Sequence Replacements in a 65-Residue Minibinder Against a Bacterial Radical SAM Protein

The target is a radical SAM protein from Bacteria.

Target sequence: MLDTILHKAMSLRWSLYQKLETDLHELRYFFWETTRLCNLNCIHCGSDCSKDHTVTGLGAEVVIDTFTKIAAAHDPAKIMVVMTGGEPLVRPDLFPILESIGQLGFKMGMVTNGYTLDATMANRLARVGITSIVVSLDGAKADHDWLRNREGSYERATSALRHLVAAGIPIVEAITCVTPRTAEHLEEIYEIVKGTGALYWRVFNIFPIGRAAHNEAVLLTPEQFVGVVKSMELLRARGKKEGMEVNLSEEGFLGWDHESKTRTTPYFCRAGVNIAGLMADGTIAACPNLPAWMGQGNILTDDFNEVWKHRYQIFRDRAWMGKGKCQGCDQFSVCQGNSLHVWDPDKEGPVWCHYDILHPNSGEPRDQ

Starting binder sequence: IDEVELILLLLDFEGDWFWDHIKNVDVDFDDDFSVRVTRDDDDKDSITVTVRHKGKTRTRTFKRR

Every structure and every effect on binding reported here was computed by a structure prediction model that scores the interface; none was measured.

Round 1. The binder is altered by His21→Arg + Phe29→Ala, and its predicted grip on the target is thereby loosened greatly. In the starting design, Phe29 on the first strand packs against target Ser11, Leu12, Ser15 and Ser333; Ala29 retains only a faint touch on Ser333. On the second helix, Arg21 keeps the contact His21 has with target Leu24, and adds Leu20 and a salt bridge to Glu26. The likely reason for the loss is the missing bulk at position 29, which the new charge pair does not offset. The starting design remains the current lead.

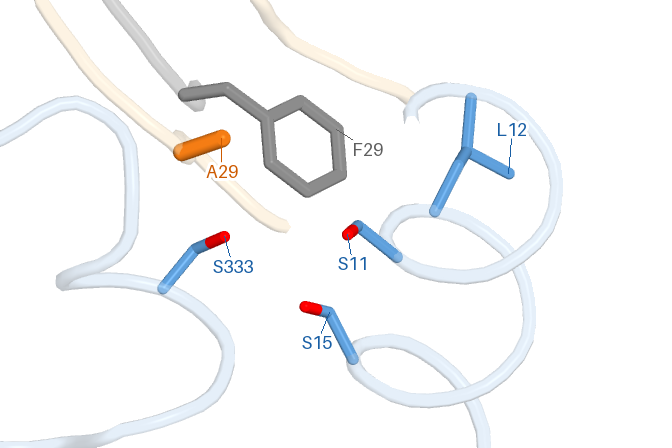
Phe29→Ala beside target Ser11, Leu12, Ser15 and Ser333, with the old side chain in gray, the new one in orange and the target's residues in blue. In every panel, a dashed line is a polar contact in that particular model; a bond that most other predictions lack is treated as absent in the text.

Round 2. Per the model, Trp17→Ile + Val25→Asp probably lowers affinity for the target, and by a large margin. Trp17, on the binder's second helix, covers target Tyr17, Leu20, Glu21 and Leu24, whereas Ile17 only grazes the two leucines. On the first strand, Asp25 still rests on target Lys19 and gains a salt bridge with it. The smaller, non-aromatic side chain at position 17 probably leaves much of that surface uncovered, though the two replacements are not separated. The lead is unchanged.

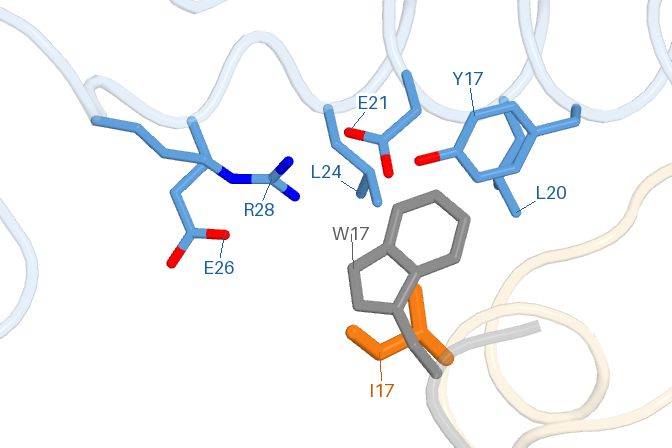
Trp17→Ile beside target Tyr17, Leu20, Glu21, Leu24, Glu26 and Arg28.

Round 3. Swapping in Val27→Ser + Phe33→Ser is predicted to leave the binder a weaker binder of the target. Phe33, on the second strand, packs against target Lys8 and Leu12; Ser33 keeps only a light touch on Lys8. Val27, on the first strand, makes slight contact with target Ser15 and Leu16, and Ser27 makes none that lasts. Binder Asp30 gains a salt bridge to target Lys8, while the backbone hydrogen bond from Asp28 to Ser333 disappears. Two small polar side chains probably cover too little of the target's nonpolar surface. The lead is unchanged.

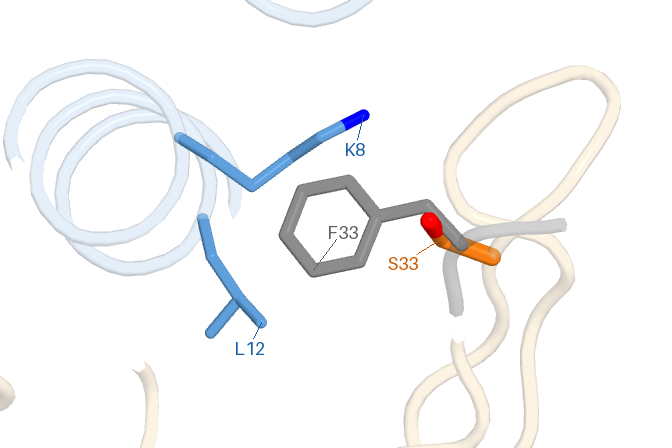
Phe33→Ser beside target Lys8 and Leu12.

Round 4. Summary line: Trp17→Tyr + Val27→Tyr + Asp28→Lys and binding to the target. Predicted direction: downward. Tyr17 keeps all four of Trp17's packing partners and adds hydrogen bonds to target Glu21 and Arg28. Tyr27 packs on target Ser15 and Ser333, but Lys28 has no steady contact where Asp28 had a backbone hydrogen bond to Ser333. Nearby, binder Phe18 and Ile22 both lose target Leu20. Tyrosine's smaller ring system may fill the site at position 17 less well, but the contacts do not settle which replacement does the harm. The lead is unchanged.

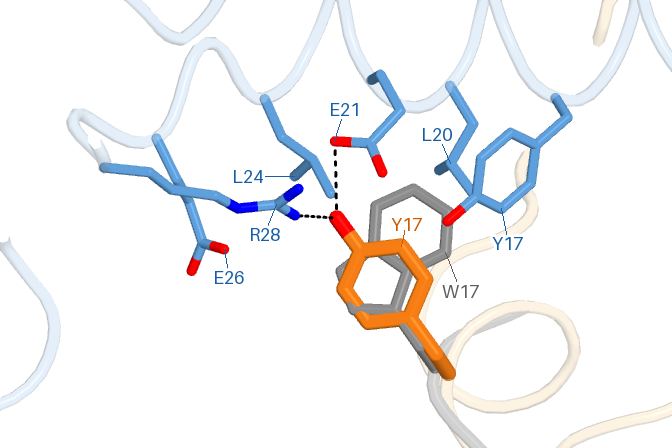
Trp17→Tyr beside target Tyr17, Leu20, Glu21, Leu24, Glu26 and Arg28.

Round 5. Versus the current lead, Leu10→Gln + Val27→Tyr + Phe29→Leu is predicted to bind better. Leu10, on the first helix, packs on target Ile5 and Leu6; Gln10 touches these and Ala9 only lightly. Tyr27 packs on target Ser15 and Lys19, where Val27 made slight contact. Leu29 keeps Phe29's packing on Leu12, Ser15 and Ser333 but gives up Ser11. The Asp28 backbone hydrogen bond to Ser333 is lost here too, so that loss need not be costly. A plausible reason for the gain is the larger aromatic surface at position 27, but no replacement is tested alone. All three are carried forward in the new lead.

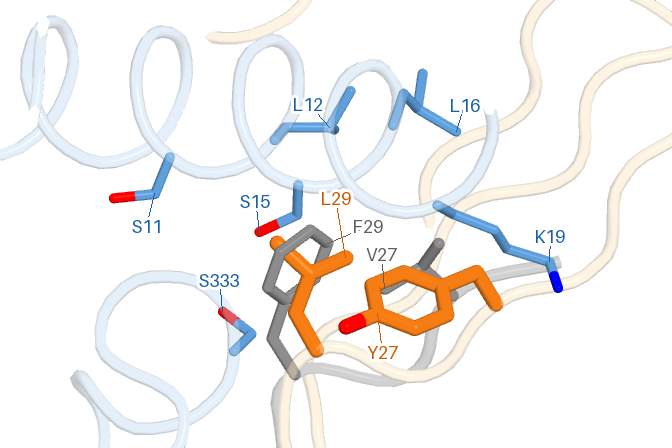
Phe29→Leu and Val27→Tyr beside target Ser11, Leu12, Ser15, Leu16, Lys19 and Ser333.

Round 6. The binder is altered by Leu11→Glu + His21→Arg + Lys54→Tyr, and its predicted grip on the target is thereby loosened greatly. In the current lead, Leu11 sits in the loop after the first helix and packs on target Ala9 and Leu12, His21 packs on Leu24, and Lys54 has no steady contact. The model does not settle on a reliable placement for the altered binder, so new contacts cannot be read. A negative charge set against nonpolar Ala9 and Leu12 is a likely contributor. The lead is unchanged.

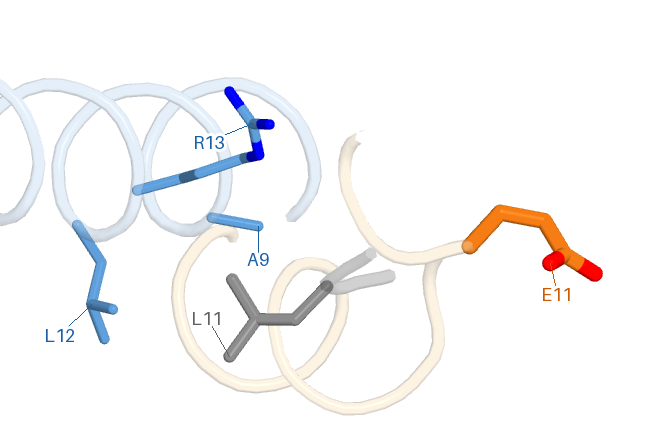
Leu11→Glu, laid onto the earlier design's pose, beside target Ala9, Leu12 and Arg13.

Round 7. Per the model, Ile22→Met + Leu29→Glu + Asp32→Asn probably lowers affinity for the target, again by a large margin. Ile22, in the loop after the second helix, packs on target Leu20; Leu29 packs on Leu12, Ser15 and Ser333; Asp32 lies away from steady contact. The altered complex has no trustworthy arrangement to compare. Charge at position 29, which faces partly nonpolar surface, probably costs more than the milder changes, although the round does not isolate it. The lead is unchanged.

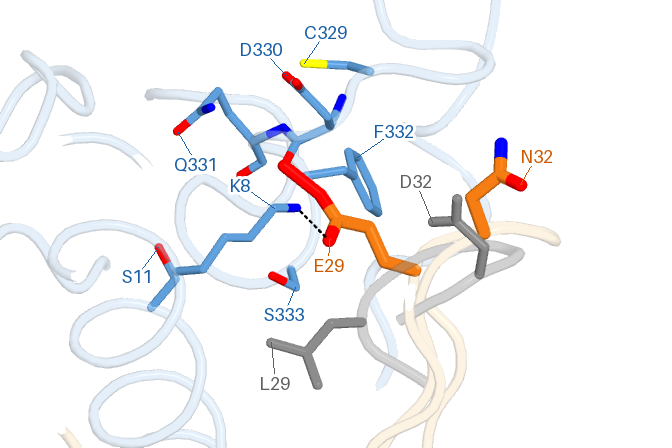
Leu29→Glu and Asp32→Asn beside target Lys8, Ser11, Cys329, Asp330, Gln331, Phe332 and Ser333.

Round 8. Swapping in Trp17→Asn + Phe18→Trp is predicted to leave the binder a much weaker binder of the target. Both positions are on the second helix: Trp17 packs on target Tyr17, Leu20, Glu21 and Leu24, and Phe18 packs on Leu20. The model gives no dependable placement afterwards. Asn17 is small and polar, so it probably cannot replace the broad aromatic cover of Trp17; whether the bulkier Trp18 also hurts is unresolved. The lead is unchanged.

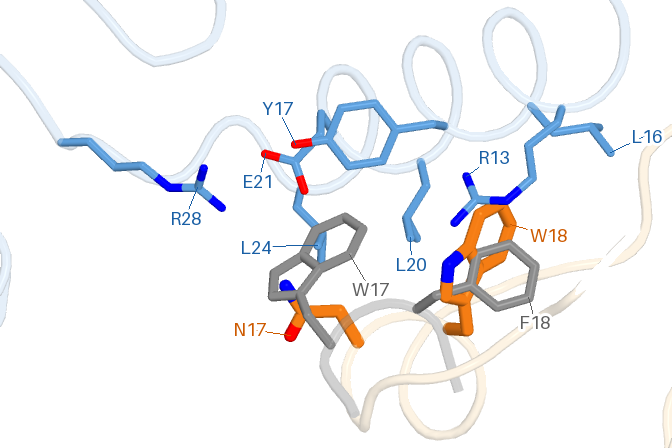
Trp17→Asn and Phe18→Trp beside target Arg13, Leu16, Tyr17, Leu20, Glu21, Leu24 and Arg28.

Round 9. Summary line: Glu3→Asp + Ile7→Leu + Phe13→Leu and binding to the target. Predicted direction: sharply downward. In the current lead, first-helix residues Glu3 and Ile7 pack on target Ile5, with Ile7 also reaching Lys8 and Ala9, while Phe13 in the following loop packs on Arg13 and Leu16. No replacement changes the general character of its side chain, yet the model loses a confident docked arrangement. The loss of Phe13's aromatic ring may matter most, but the contacts cannot show it. The lead is unchanged.

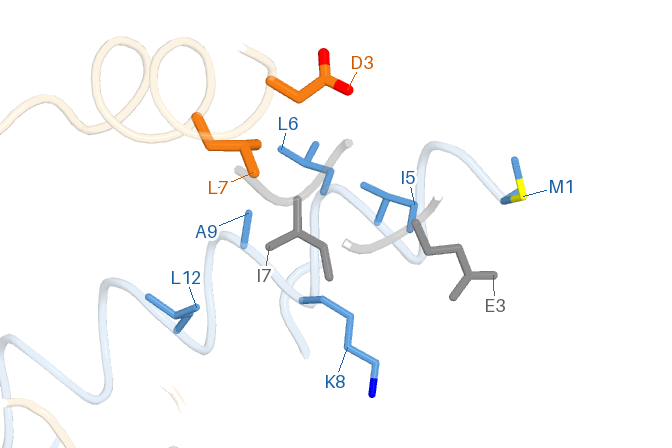
Ile7→Leu and Glu3→Asp, laid onto the earlier design's pose, beside target Met1, Ile5, Leu6, Lys8, Ala9 and Leu12.

Round 10. Versus the current lead, Ile7→Ser + Val35→Tyr is predicted to bind far worse. Ile7 packs on target Ile5, Lys8 and Ala9, and Val35, on the second strand, packs on Leu12 and Leu16. With both replaced, the binder's placement is too uncertain to interpret. Ser7 offers little nonpolar surface to Ile5 and Ala9, and Tyr35 is much larger than valine; either could plausibly be responsible. The lead is unchanged.

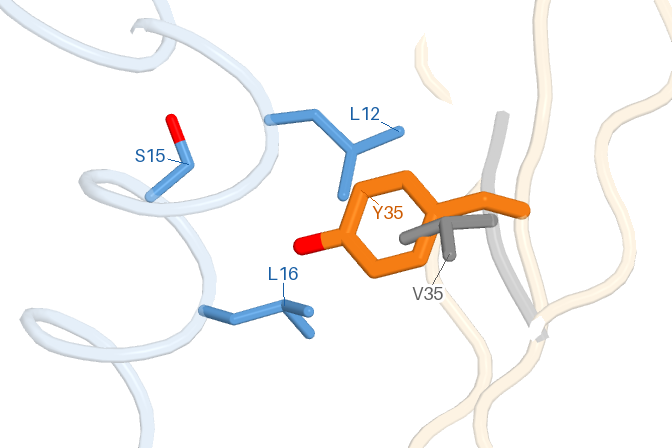
Val35→Tyr, laid onto the earlier design's pose, beside target Leu12, Ser15 and Leu16.

Round 11. The binder is altered by Phe33→Leu + His53→Tyr, and its predicted grip on the target is thereby tightened. Leu33 keeps Phe33's packing on target Lys8 but gives up Leu12. On the third strand, Tyr53 keeps His53's contact with Lys8 and adds Ile5. Elsewhere, binder Gln10 now packs on Leu6 and Ala9, and Tyr27 gains a hydrogen bond to Ser15. The larger aromatic side chain at position 53 probably helps by covering Ile5, though the pair is tested only together. Both replacements are carried forward in the new lead.

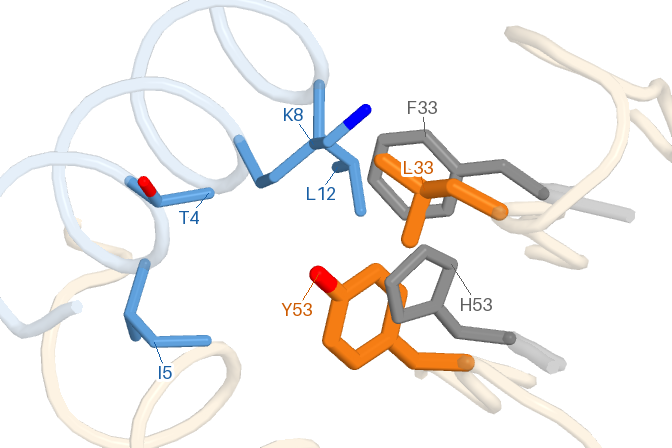
His53→Tyr and Phe33→Leu beside target Thr4, Ile5, Lys8 and Leu12.

Round 12. Per the model, Leu11→Met + Ile22→Phe + Val35→Met probably lowers affinity for the target, by a large margin. Met11 keeps Leu11's contacts with target Ala9 and Leu12. Phe22 holds Leu16 but loses Leu20, and Met35 adds Leu16 to Leu12. Binder Phe13 no longer packs on Arg13, nor Asp30 on Asp330. These modest shifts do not fully explain so large a drop; poorer fit of the altered nonpolar side chains is only a possibility. The lead is unchanged.

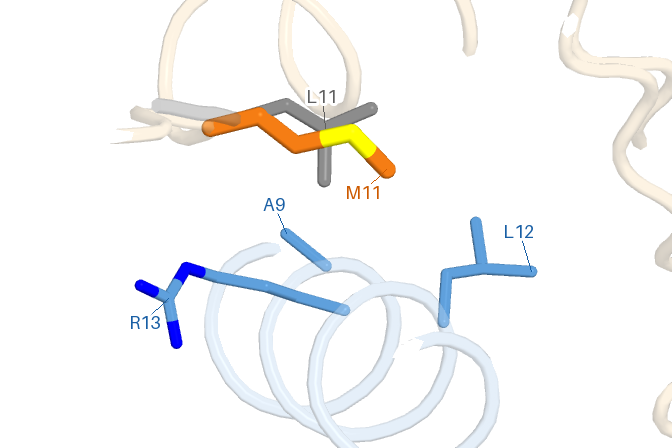
Leu11→Met beside target Ala9, Leu12 and Arg13.

Round 13. Swapping in Glu14→Leu + Trp17→Tyr is predicted to leave the binder a much weaker binder of the target. At position 14, in the loop before the second helix, either side chain only brushes target Arg13. Tyr17 keeps Tyr17, Leu20 and Glu21 of the target, with a hydrogen bond to Glu21, but loses Leu24. Binder Ile7, Leu11 and Phe13 also lose contacts with Lys8, Ala9 and Arg13 respectively. Tyrosine's smaller aromatic surface is again a plausible cause, with the share due to Leu14 unknown. The lead is unchanged.

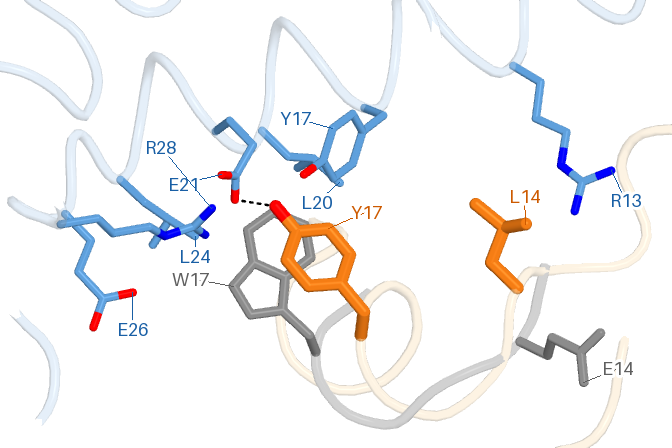
Trp17→Tyr and Glu14→Leu beside target Arg13, Tyr17, Leu20, Glu21, Leu24, Glu26 and Arg28.

Round 14. Summary line: Asn24→Glu + Arg39→Lys and binding to the target. Predicted direction: none, or nearly so. Both positions are in binder loops, and neither has steady contact with the target before or after. That probably explains why reversing neither the fold nor the interface, these changes of charge and size have little effect. The replacements are not carried forward.

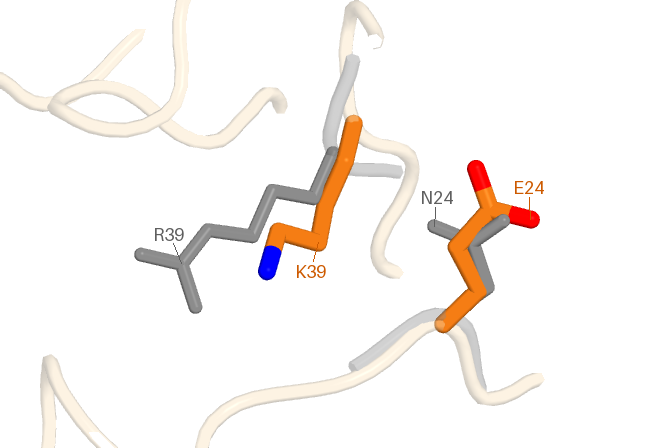
Asn24→Glu and Arg39→Lys, with no target residue close enough to be drawn.

The best design overall is the lead from round 11. It carries Leu10→Gln, Val27→Tyr, Phe29→Leu, Phe33→Leu and His53→Tyr, and is predicted to bind far better than the starting design.

Final binder sequence: IDEVELILLQLDFEGDWFWDHIKNVDYDLDDDLSVRVTRDDDDKDSITVTVRYKGKTRTRTFKRR

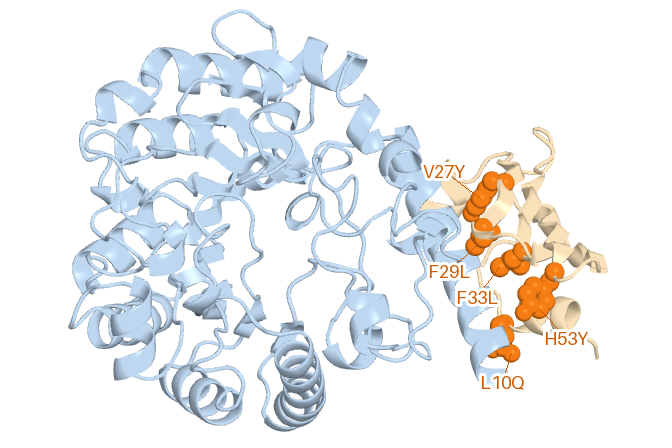
The whole final complex, with the target in pale blue, the binder in pale orange and the side chains that differ from the start as orange spheres.

What this target favors, according to the predictions, is a binder that covers the nonpolar faces of its helices. Position 17 calls for a broad aromatic side chain: Trp17 spans target Tyr17, Leu20, Glu21 and Leu24, and every design with Ile, Asn or Tyr there ranks lower, always alongside other replacements. Position 29 suits a mid-sized nonpolar side chain; Leu appears in the best design, while Ala and Glu accompany large losses. Positions 7, 11, 13, 22 and 35 are best left as Ile, Leu, Phe, Ile and Val, since even similar nonpolar substitutes appear only in weaker designs.

Tyrosine at positions 27 and 53 is favored in the final combination, where it reaches Ser15 and Lys19, and Ile5 and Lys8, respectively. Tyr27 also occurs in a weaker design, so its value may depend on its neighbors. Gln is accepted at position 10 and Leu at position 33, whereas Ser33 accompanies a loss. The predictions advise against small, polar or charged side chains where the binder meets nonpolar surface, and against counting on an added salt bridge to repair lost packing. Positions 24 and 39, away from the target, appear free to vary.